# Designing an antibody against the sulfur carrier protein ThiS

A surface that mixes nonpolar side chains, carboxylates and exposed backbone poses a chemical problem. A binder must cover the greasy patches while replacing the hydrogen bonds that polar groups lose when water is displaced. The target here, the sulfur carrier protein ThiS from Myxococcia, presents such a surface across its strands, loops and part of a helix. The binder is an antibody Fv, made of heavy-chain and light-chain variable domains. Every structure and outcome below is computed, and none rests on measurement.

Target sequence: MAITLNGLPHSLARGTSVAQLLVELQTPDFGAAVELNCTVVRKKDHAATELVAGDVVEIVHFVGGG

Starting design: VH: EVQLVESGGGLVQPGGSLRLSCAASGFNIRYYAMHWVRQAPGKGLEWVAAIIARGGSTYYADSVKGRFTISADTSKNTAYLQMNSLRAEDTAVYYCSREGYTPSSTVWGQGTLVTVSS VL: DIQMTQSPSSLSASVGDRVTITCRASQDISNYLAWYQQKPGKAPKLLIYSADKLQSGVPSRFSGSRSGTDFTLTISSLQPEDFATYYCQQLSKLPTTFGQGTKVEIK

Co-folded model of the target and the binder:
């Protein structure tokens, strides 16, 4: 399935969660802010939030966020 | 294809002001934290400032707080460093850098030289 | 602030030598450490991220390791293009901080 990640197309397996996406991207486990379709996804919700085709994901990592 | 180009460096007297620009291409700065890092001639690297372009949150090294202002204009895909009350110790090459959502996707520009001298 | 103490400040080595550079963090930074190579007049180039992960396009003679707050960059067999200055950077907290640098020179 295809999503948009930081303004670019990105392919994922069906049923991929936000948590799984961050693992695949090797994003550090701190300092990442995630928005899904313009709504913040809190860290506690990453594992429970499944992505679907056409989702718009924005990820900002910042060293100061840890 | 991802590129950062700094500009605006030059010679300035102590107490003067200068504005640096960091023009980004190949990505949209709204999705990233942007940093300025400087290097005095023959010396090591020193972090100066950061901005998270989307939220406008800004962060500064103690050595520049109150004198330097980092900003971003997402419509121009450009970050800025406004430097006021310049001192001789601010003489350095100033690099801009993109902080990627993975450490491996960090990008640096080529640098712009700022010389603060009478 | 987290201080990064890098050693040695400089070293002289021959092509083919094994070179080891160390950084010590003043407090725990987990694995949030990067190694850079810098040549005169150029921006720093990322070699190693997350303490021990090799950046794409970087030769496998470069490696990184961590023991607690002690971090090591190793060049297994020094090549002519490796004569440069090397920096570590901690990425755990602001202000993000760099080691003082290690200049690797031709013997």
């Amino acid at each position: 399935m295809a999503i948009t990640l930081n303004g670019l197309p990105h392919s994922l397996a069906r049923g991929t969660s936000v948590a799984q996406l961050l693992v695949e991207l090797q994003t550090p486990d701190f300092g990442a802010a995630v928005e899904l379709n313009c709504t913040v996804v809190r860290k506690k919700d990453h594992a429970a939030t499944e992505l679907v085709a056409g989702d718009v994901v924005e990820i900002v990592h910042f060293v100061g966020g840890g | 294809e991802v590129q950062l180009v700094e500009s605006g460096g030059g010679l300035v007297q102590p107490g003067g002001s200068l504005r640096l620009s960091c023009a980004a291409s190949g990505f949209n700065i709204r999705y990233y934290a942007m940093h300025w890092v400087r290097q005095a001639p023959g010396k090591g690297l020193e972090w100066v400032a950061a901005i998270i372009a989307r939220g406008g949150s800004t962060y500064y090294a103690d050595s520049v707080k109150g004198r330097f202002t980092i900003s971003a204009d997402t419509s121009k895909n450009t970050a800025y460093l406004q430097m006021n009350s310049l001192r001789a110790e601010d003489t350095a090459v100033y690099y801009c850098s993109r902080e990627g959502y993975t450490p491996s996707s960090t990008v640096w520009g080529q640098g712009t030289l700022v010389t603060v001298s009478s | 602030d987290i201080q990064m103490t890098q050693s040695p400040s400089s070293l002289s080595a021959s092509v083919g030598d094994r070179v080891t550079i160390t950084c010590r963090a003043s407090q725990d930074i987990s694995n949030y450490l990067a190694w850079y190579q810098q040549k005169p007049g150029k921006a720093p180039k990322l070699l190693i991220y997350s303490a021990d992960k090799l950046q794409s396009g970087v030769p496998s003679r470069f490696s990184g390791s961590r023991s607690g707050t002690d971090f090591t960059l190793t060049i297994s067999s020094l090549q002519p293009e490796d004569f440069a200055t090397y920096y570590c950077q901690q990425l755990s907290k602001l202000p993000t901080t760099f080691g003082q640098g290690t200049k690797v020179e031709i013997k």

Residues are numbered sequentially along each chain, rather than by an antibody convention.

In the starting model, heavy-chain Arg30 and Arg54 face the target's acidic patch, Glu35 and Glu58. The third heavy-chain loop, CDR-H3, reaches target Leu5, Leu25 and their neighbours, while both chains gather around target Phe62. Each round modifies the current lead, the best design so far, and is compared with it.

## Round 1

Heavy-chain Arg54→Lys with light-chain Leu91→Asp reduces predicted binding. Arg54, in CDR-H2, forms salt bridges with target Glu35 and Glu58, and Leu91, in CDR-L3, grazes target Phe30 and Val63. The variant cannot be placed reliably, so its contacts are unknown. Lysine preserves the charge, whereas aspartate brings a carboxylate to a nonpolar surface, making it the likelier culprit. The starting design remains the lead.

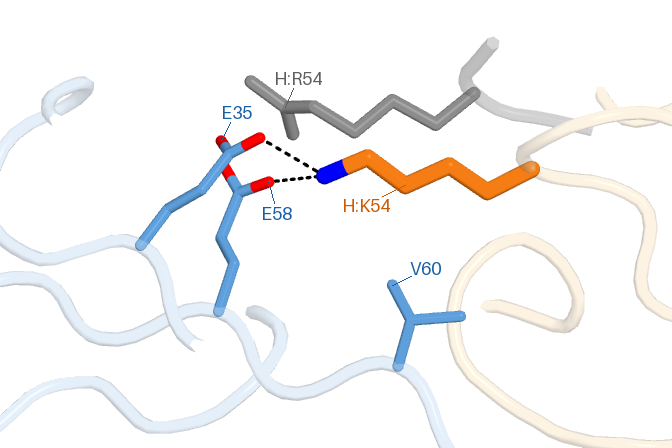
Heavy-chain Arg54→Lys beside target Glu35, Glu58 and Val60, with the old side chain gray, the new one orange and target residues blue. Throughout, dashed lines are the polar contacts of just the one model drawn; the description keeps to bonds found in a majority of the models.

## Round 2

With heavy-chain Tyr101→Phe and light-chain Lys93→Trp, predicted binding is reduced. Tyr101 lies against target Leu5, Asn6, Leu25 and Ile59 and makes a backbone hydrogen bond to target Thr27; Lys93 only brushes target Val63. No dependable model of the new complex emerges. Either the missing hydroxyl or the bulky indole could be responsible, and neither is kept.

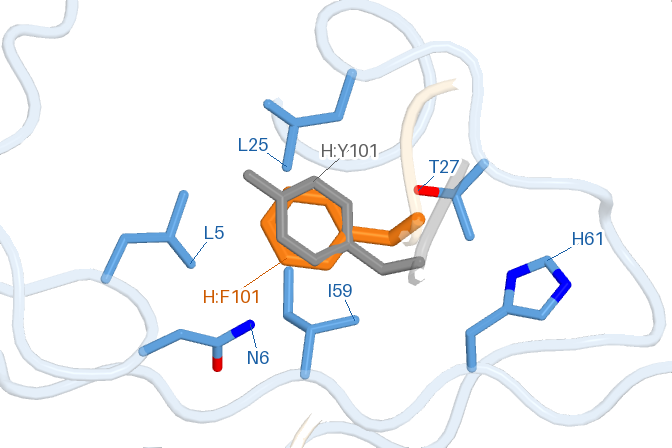
Heavy-chain Tyr101→Phe among target Leu5, Asn6, Leu25, Thr27 and Ile59.

## Round 3

Heavy-chain Gly100→Pro and light-chain Tyr32→Met leave predicted binding essentially unchanged. Proline, like the glycine before it, hardly meets target His61. Methionine retains the tyrosine's contact with target Pro28 but loses that with target Phe30. An aromatic ring therefore seems dispensable at this CDR-L1 position, but the lead stays as it is.

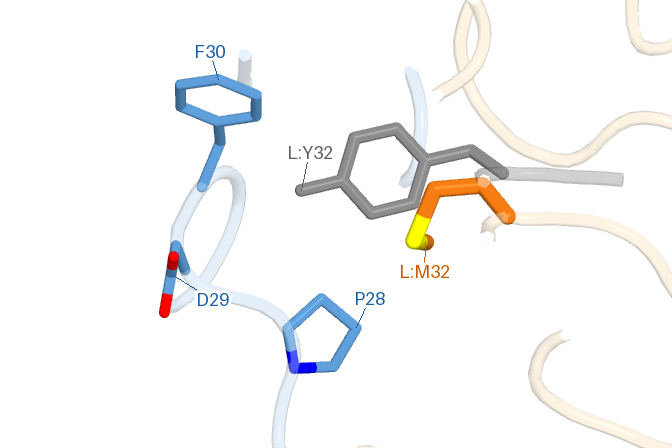
Light-chain Tyr32→Met near target Pro28, Asp29 and Phe30.

## Round 4

Combining heavy-chain Ala33→Thr and Tyr101→Phe reduces predicted binding. Ala33, in CDR-H1, rests against target Phe62, where a branched, polar threonine may fit poorly. The variant's position on the target is uncertain, and it is discarded. Phe101 has now accompanied a loss with two different partners, which suggests, without proving, that the tyrosine hydroxyl matters.

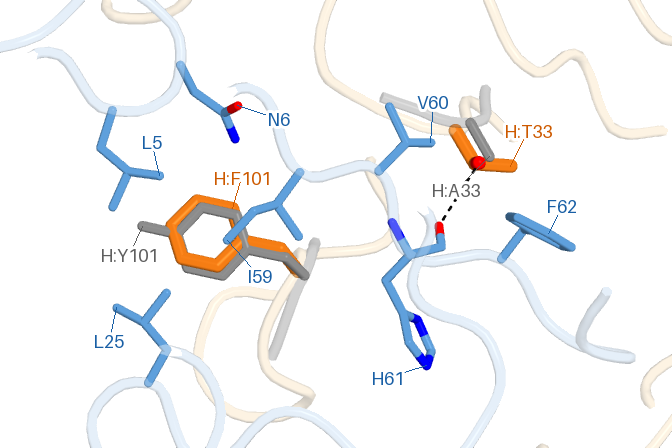
Heavy-chain Tyr101→Phe and Ala33→Thr with target Leu5, Asn6, Leu25, Ile59 and Phe62.

## Round 5

For heavy-chain Arg30→Met with Tyr32→Ile, predicted binding is reduced. Methionine cannot reproduce the salt bridge from Arg30 to target Glu58. Tyr32 only skims target Asn6 and Val60, although its ring may help shape CDR-H1. Without a trustworthy model of the variant, these explanations cannot be separated. Both substitutions are dropped.

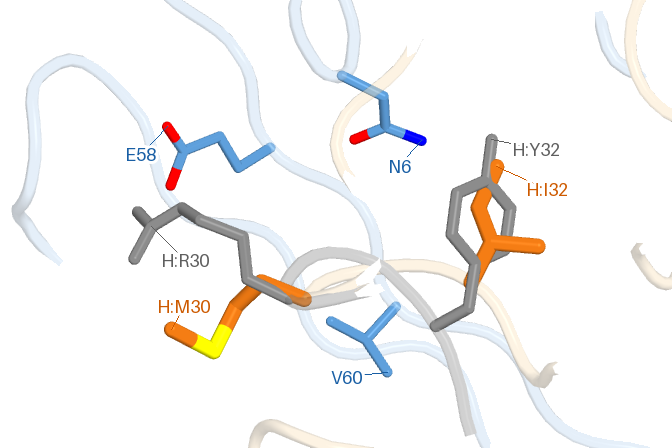
Heavy-chain Tyr32→Ile and Arg30→Met near target Asn6, Glu58 and Val60.

## Round 6

Heavy-chain Tyr32→Phe and Thr102→Ser improve predicted binding. Phe32 remains peripheral, just reaching target Asn6. In CDR-H3, Thr102 leans on target Leu25, whereas Ser102 hydrogen-bonds to that residue's backbone. Losing a methyl group may let the hydroxyl approach the main chain, though the gain belongs to the pair. This variant becomes the current lead.

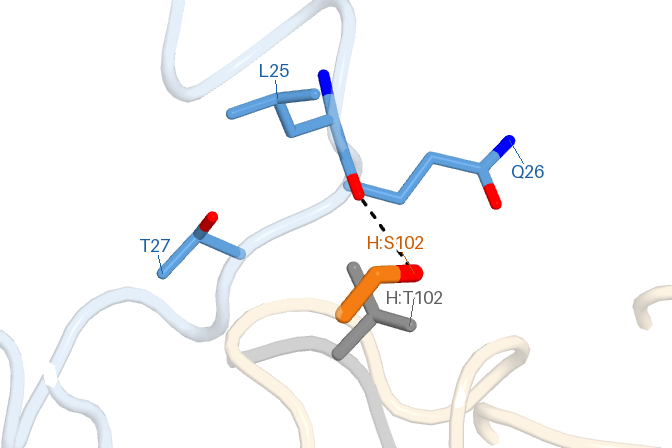
Heavy-chain Thr102→Ser beside target Leu25, Gln26 and Thr27.

## Round 7

Predicted binding is reduced by heavy-chain Gly55→Leu together with light-chain Ser30→Asn. Neither position touches the target consistently, before or after, but contacts shift elsewhere. Heavy-chain Ser102 gives up its hydrogen bond to target Leu25 and settles against target Gln26, which gains a hydrogen bond from heavy-chain Ser104 and loses contact with light-chain Tyr49. Light-chain Leu91 gains target Val63, while light-chain Leu94 loses target Gly64. These exchanges do not clearly explain the result, and the lead is retained.

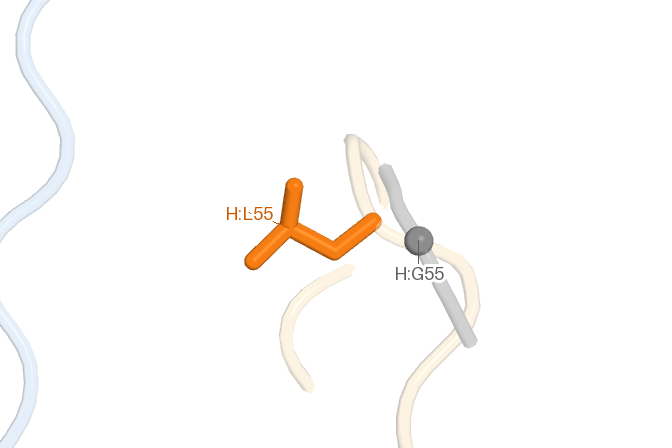
Heavy-chain Gly55→Leu, with no target residue near enough to be drawn.

## Round 8

When heavy-chain Tyr101→Trp is paired with Ser102→His, predicted binding is greatly reduced. The original residues contact the target's Leu25 to Thr27 segment through packing and hydrogen bonds. Enlarging both may overcrowd this part of CDR-H3, although no reliable structure is available to show it. Neither substitution is carried forward.

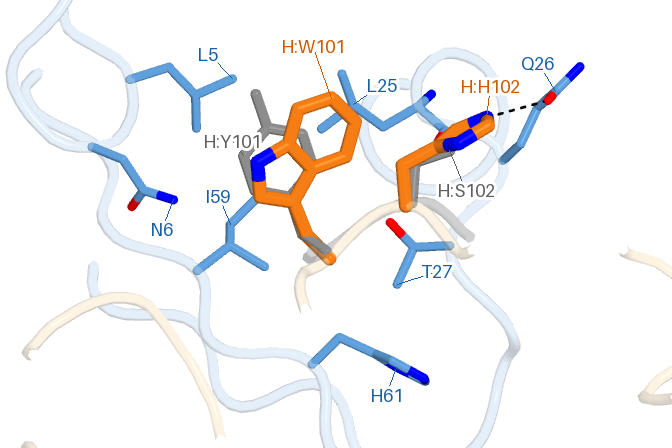
Heavy-chain Tyr101→Trp and Ser102→His with target Leu5, Asn6, Leu25, Gln26 and Thr27.

## Round 9

Heavy-chain Ile52→Leu with Tyr101→Met sharply reduces predicted binding. Leucine moves the branch point of a side chain that lies against target Phe62. Methionine replaces the flat ring beside target Leu5 and Leu25 with a flexible chain, so hydrophobicity alone may be insufficient there. The binding arrangement becomes uncertain, and the pair is set aside.

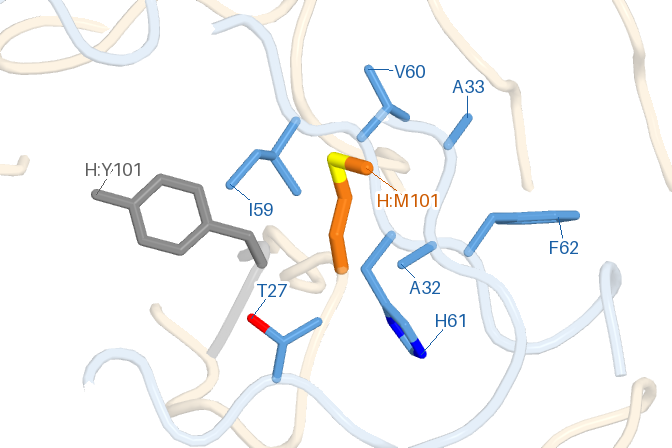
Heavy-chain Tyr101→Met, laid onto the earlier design's pose, near target Thr27, Ile59, Val60, His61 and Phe62.

## Round 10

Three heavy-chain substitutions, Tyr31→Phe, Arg54→Lys and Ser102→Asn, together improve predicted binding. Phe31 keeps contact with target Asn6 and Glu58 but leaves target Gly7. Lys54 preserves the salt bridges to target Glu35 and Glu58 and adds packing against target Val60. Asn102 lies against target Gln26 and bonds to its backbone, replacing the serine's bond to target Leu25.

Elsewhere, heavy-chain Pro103 gains target His61 and light-chain Lys53 gains target Gln26, while heavy-chain Glu99 loses target His61 and Phe62. No single substitution can be credited, but lysine is evidently acceptable at position 54, strengthening the suspicion against light-chain Asp91 in round 1. All three enter the lead.

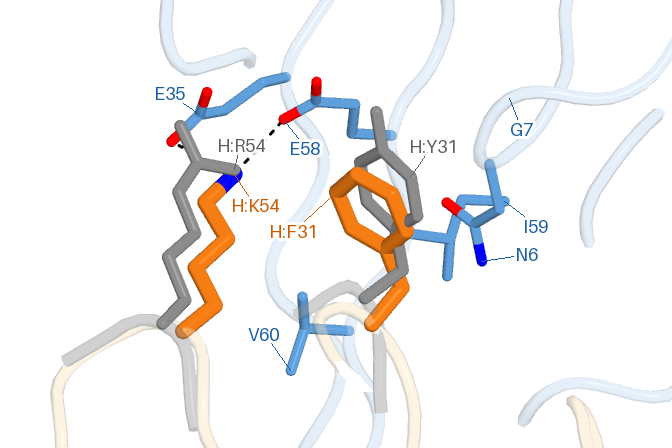
Heavy-chain Tyr31→Phe and Arg54→Lys with target Asn6, Gly7, Glu35, Glu58 and Val60.

## Round 11

Heavy-chain Glu99→Ala and Tyr101→Phe, joined by light-chain Tyr32→His, leave predicted binding greatly reduced. Alanine cannot make the hydrogen bond from Glu99 to the backbone of target Val63. Position 101 again loses its hydroxyl, and histidine brings a smaller, polar ring to target Pro28. The complex cannot be modelled with confidence, so the damage cannot be apportioned. The lead stands.

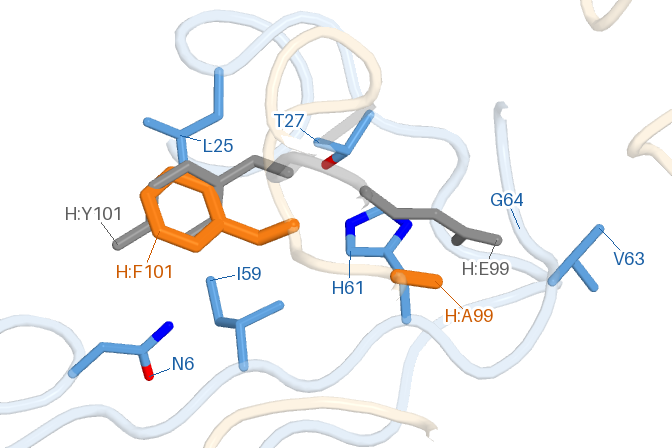
Heavy-chain Tyr101→Phe and Glu99→Ala near target Asn6, Leu25, Thr27, His61 and Val63.

## Round 12

With heavy-chain Ala33→Asp and light-chain Tyr32→Ile and Tyr49→Phe, predicted binding is again much reduced. Aspartate puts a charge where alanine meets target Phe62, which is probably costly. Isoleucine replaces the ring against target Pro28, and phenylalanine removes the hydroxyl of a framework tyrosine that hydrogen-bonds to target Gln26. The variant finds no well-defined placement and is not kept.

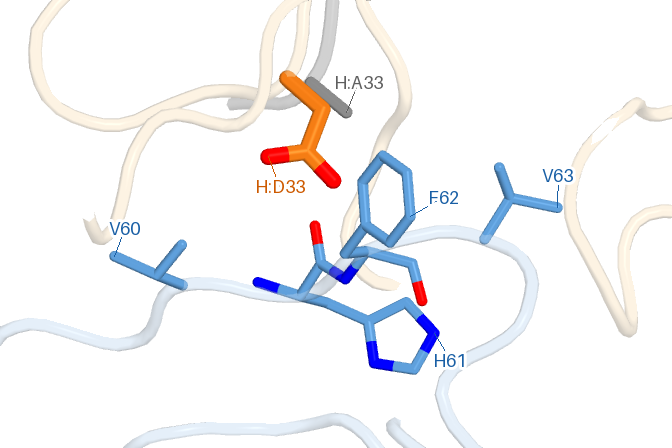
Heavy-chain Ala33→Asp, laid onto the earlier design's pose, beside target Val60, His61, Phe62 and Val63.

## Round 13

Heavy-chain Lys54→Phe with light-chain Leu94→Thr reduces predicted binding severely. Phenylalanine cannot pair with target Glu35 and Glu58, and threonine offers less nonpolar surface than leucine to target Phe62 and Val63. Either could account for the loss, since the variant yields no reliable contacts to inspect. Both are discarded.

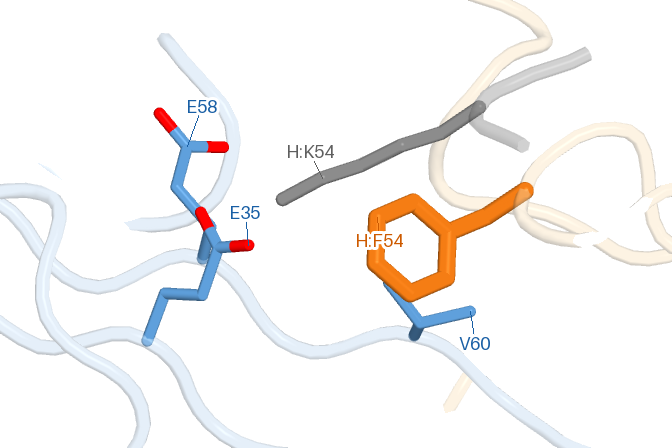
Heavy-chain Lys54→Phe facing target Glu35, Glu58 and Val60.

## Round 14

Predicted binding is improved by light-chain Ser30→Asn and Tyr32→Ile. Position 30, previously without a lasting contact, now meets target Phe30, and Ile32 lies against the same ring, whereas the tyrosine contacts target Pro28. Heavy-chain Ile52 meanwhile loses target Phe62. Covering the target's Phe30 ring plausibly supplies the gain, and both substitutions join the lead. Each appears earlier in a losing combination, so a loss does not condemn every substitution involved.

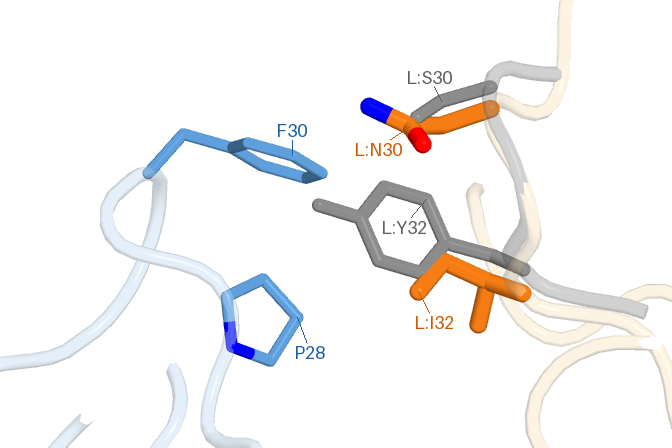
Light-chain Tyr32→Ile and Ser30→Asn beside target Pro28 and Phe30.

## Round 15

Adding heavy-chain Gly55→Leu and light-chain Ser92→Tyr improves predicted binding. Leu55 reaches target Val60 and Phe62, which glycine does not. Ser92 merely grazes target Gly64, whereas Tyr92 lies against target Phe30. Both substitutions thus cover nonpolar surface, and both are carried forward. Leu55 makes no such contacts in round 7, suggesting that its value depends on the surrounding residues.

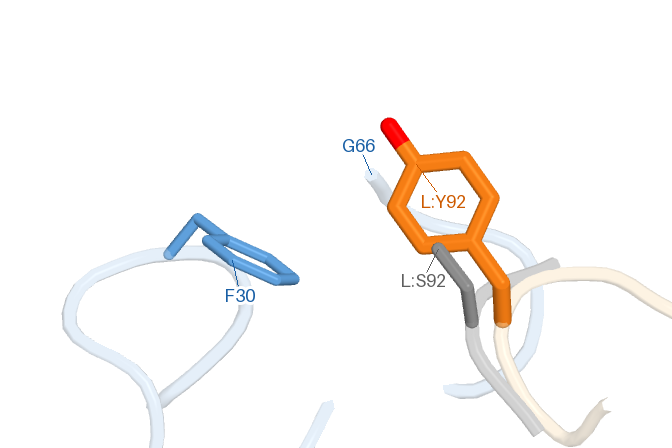
Light-chain Ser92→Tyr near target Phe30 and Gly66.

## Round 16

Heavy-chain Lys54→Asn with light-chain Tyr92→Gln leaves predicted binding greatly reduced. Asparagine is short and neutral, unable to form the lysine's salt bridges with target Glu35 and Glu58. Glutamine removes the aromatic partner of target Phe30. The modelled arrangement is too uncertain to show which matters more, and the lead is retained.

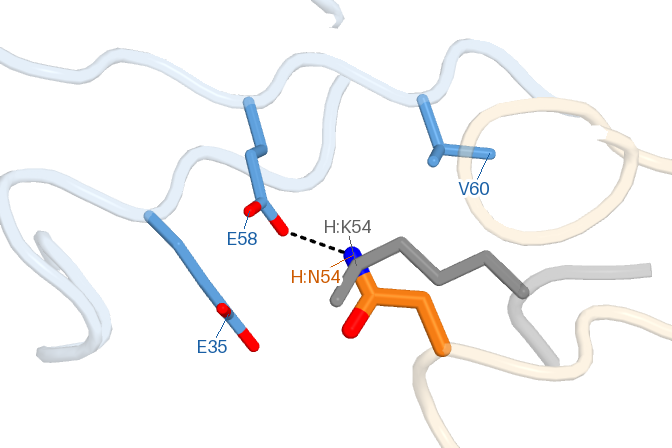
Heavy-chain Lys54→Asn facing target Glu35, Glu58 and Val60.

## The final design

The lead from round 15 is the best overall, with a confidently modelled interface and predicted binding greatly improved over the start. It carries heavy-chain Tyr31→Phe, Tyr32→Phe, Arg54→Lys, Gly55→Leu and Thr102→Asn, and light-chain Ser30→Asn, Tyr32→Ile and Ser92→Tyr.

Final sequence: VH: EVQLVESGGGLVQPGGSLRLSCAASGFNIRFFAMHWVRQAPGKGLEWVAAIIAKLGSTYYADSVKGRFTISADTSKNTAYLQMNSLRAEDTAVYYCSREGYNPSSTVWGQGTLVTVSS VL: DIQMTQSPSSLSASVGDRVTITCRASQDINNILAWYQQKPGKAPKLLIYSADKLQSGVPSRFSGSRSGTDFTLTISSLQPEDFATYYCQQLYKLPTTFGQGTKVEIK

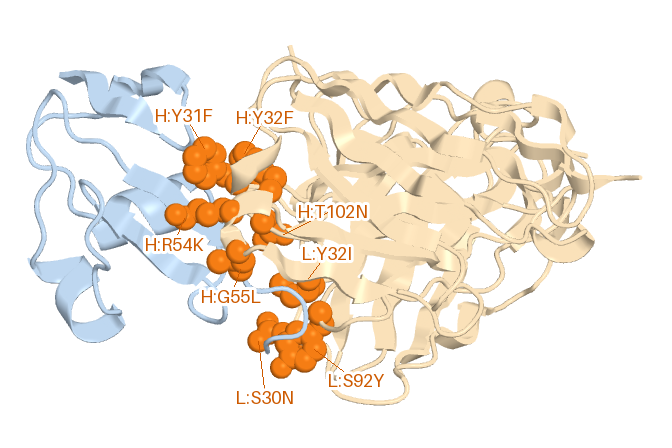
The whole final complex, with the target pale blue, the binder pale orange and side chains that differ from the start as orange spheres.

## What this target wants from a binder

The predictions favor a long, positive side chain at heavy-chain 54, opposite target Glu35 and Glu58; arginine and lysine both serve. They favor tyrosine at heavy-chain 101, against target Leu5, Asn6 and Leu25, and a compact hydrogen-bonding residue, serine or asparagine, at heavy-chain 102 to meet the target backbone. Light-chain Tyr49 supplies a polar partner for target Gln26.

Around these positions, the predictions favor covering the target's nonpolar side chains. Light-chain Asn30, Ile32 and Tyr92 surround target Phe30, heavy-chain Leu55 covers target Val60 and Phe62, and heavy-chain Ile52 and light-chain Leu94 meet target Val63. Heavy-chain Phe31 and Phe32 flank target Asn6.

The predictions disfavor variants that neutralize heavy-chain 30 or 54, replace heavy-chain Tyr101, or put polar or charged groups at heavy-chain 33 and light-chain 91 or 94. Because every substitution is tested in combination, these are patterns to avoid rather than established effects of single residues.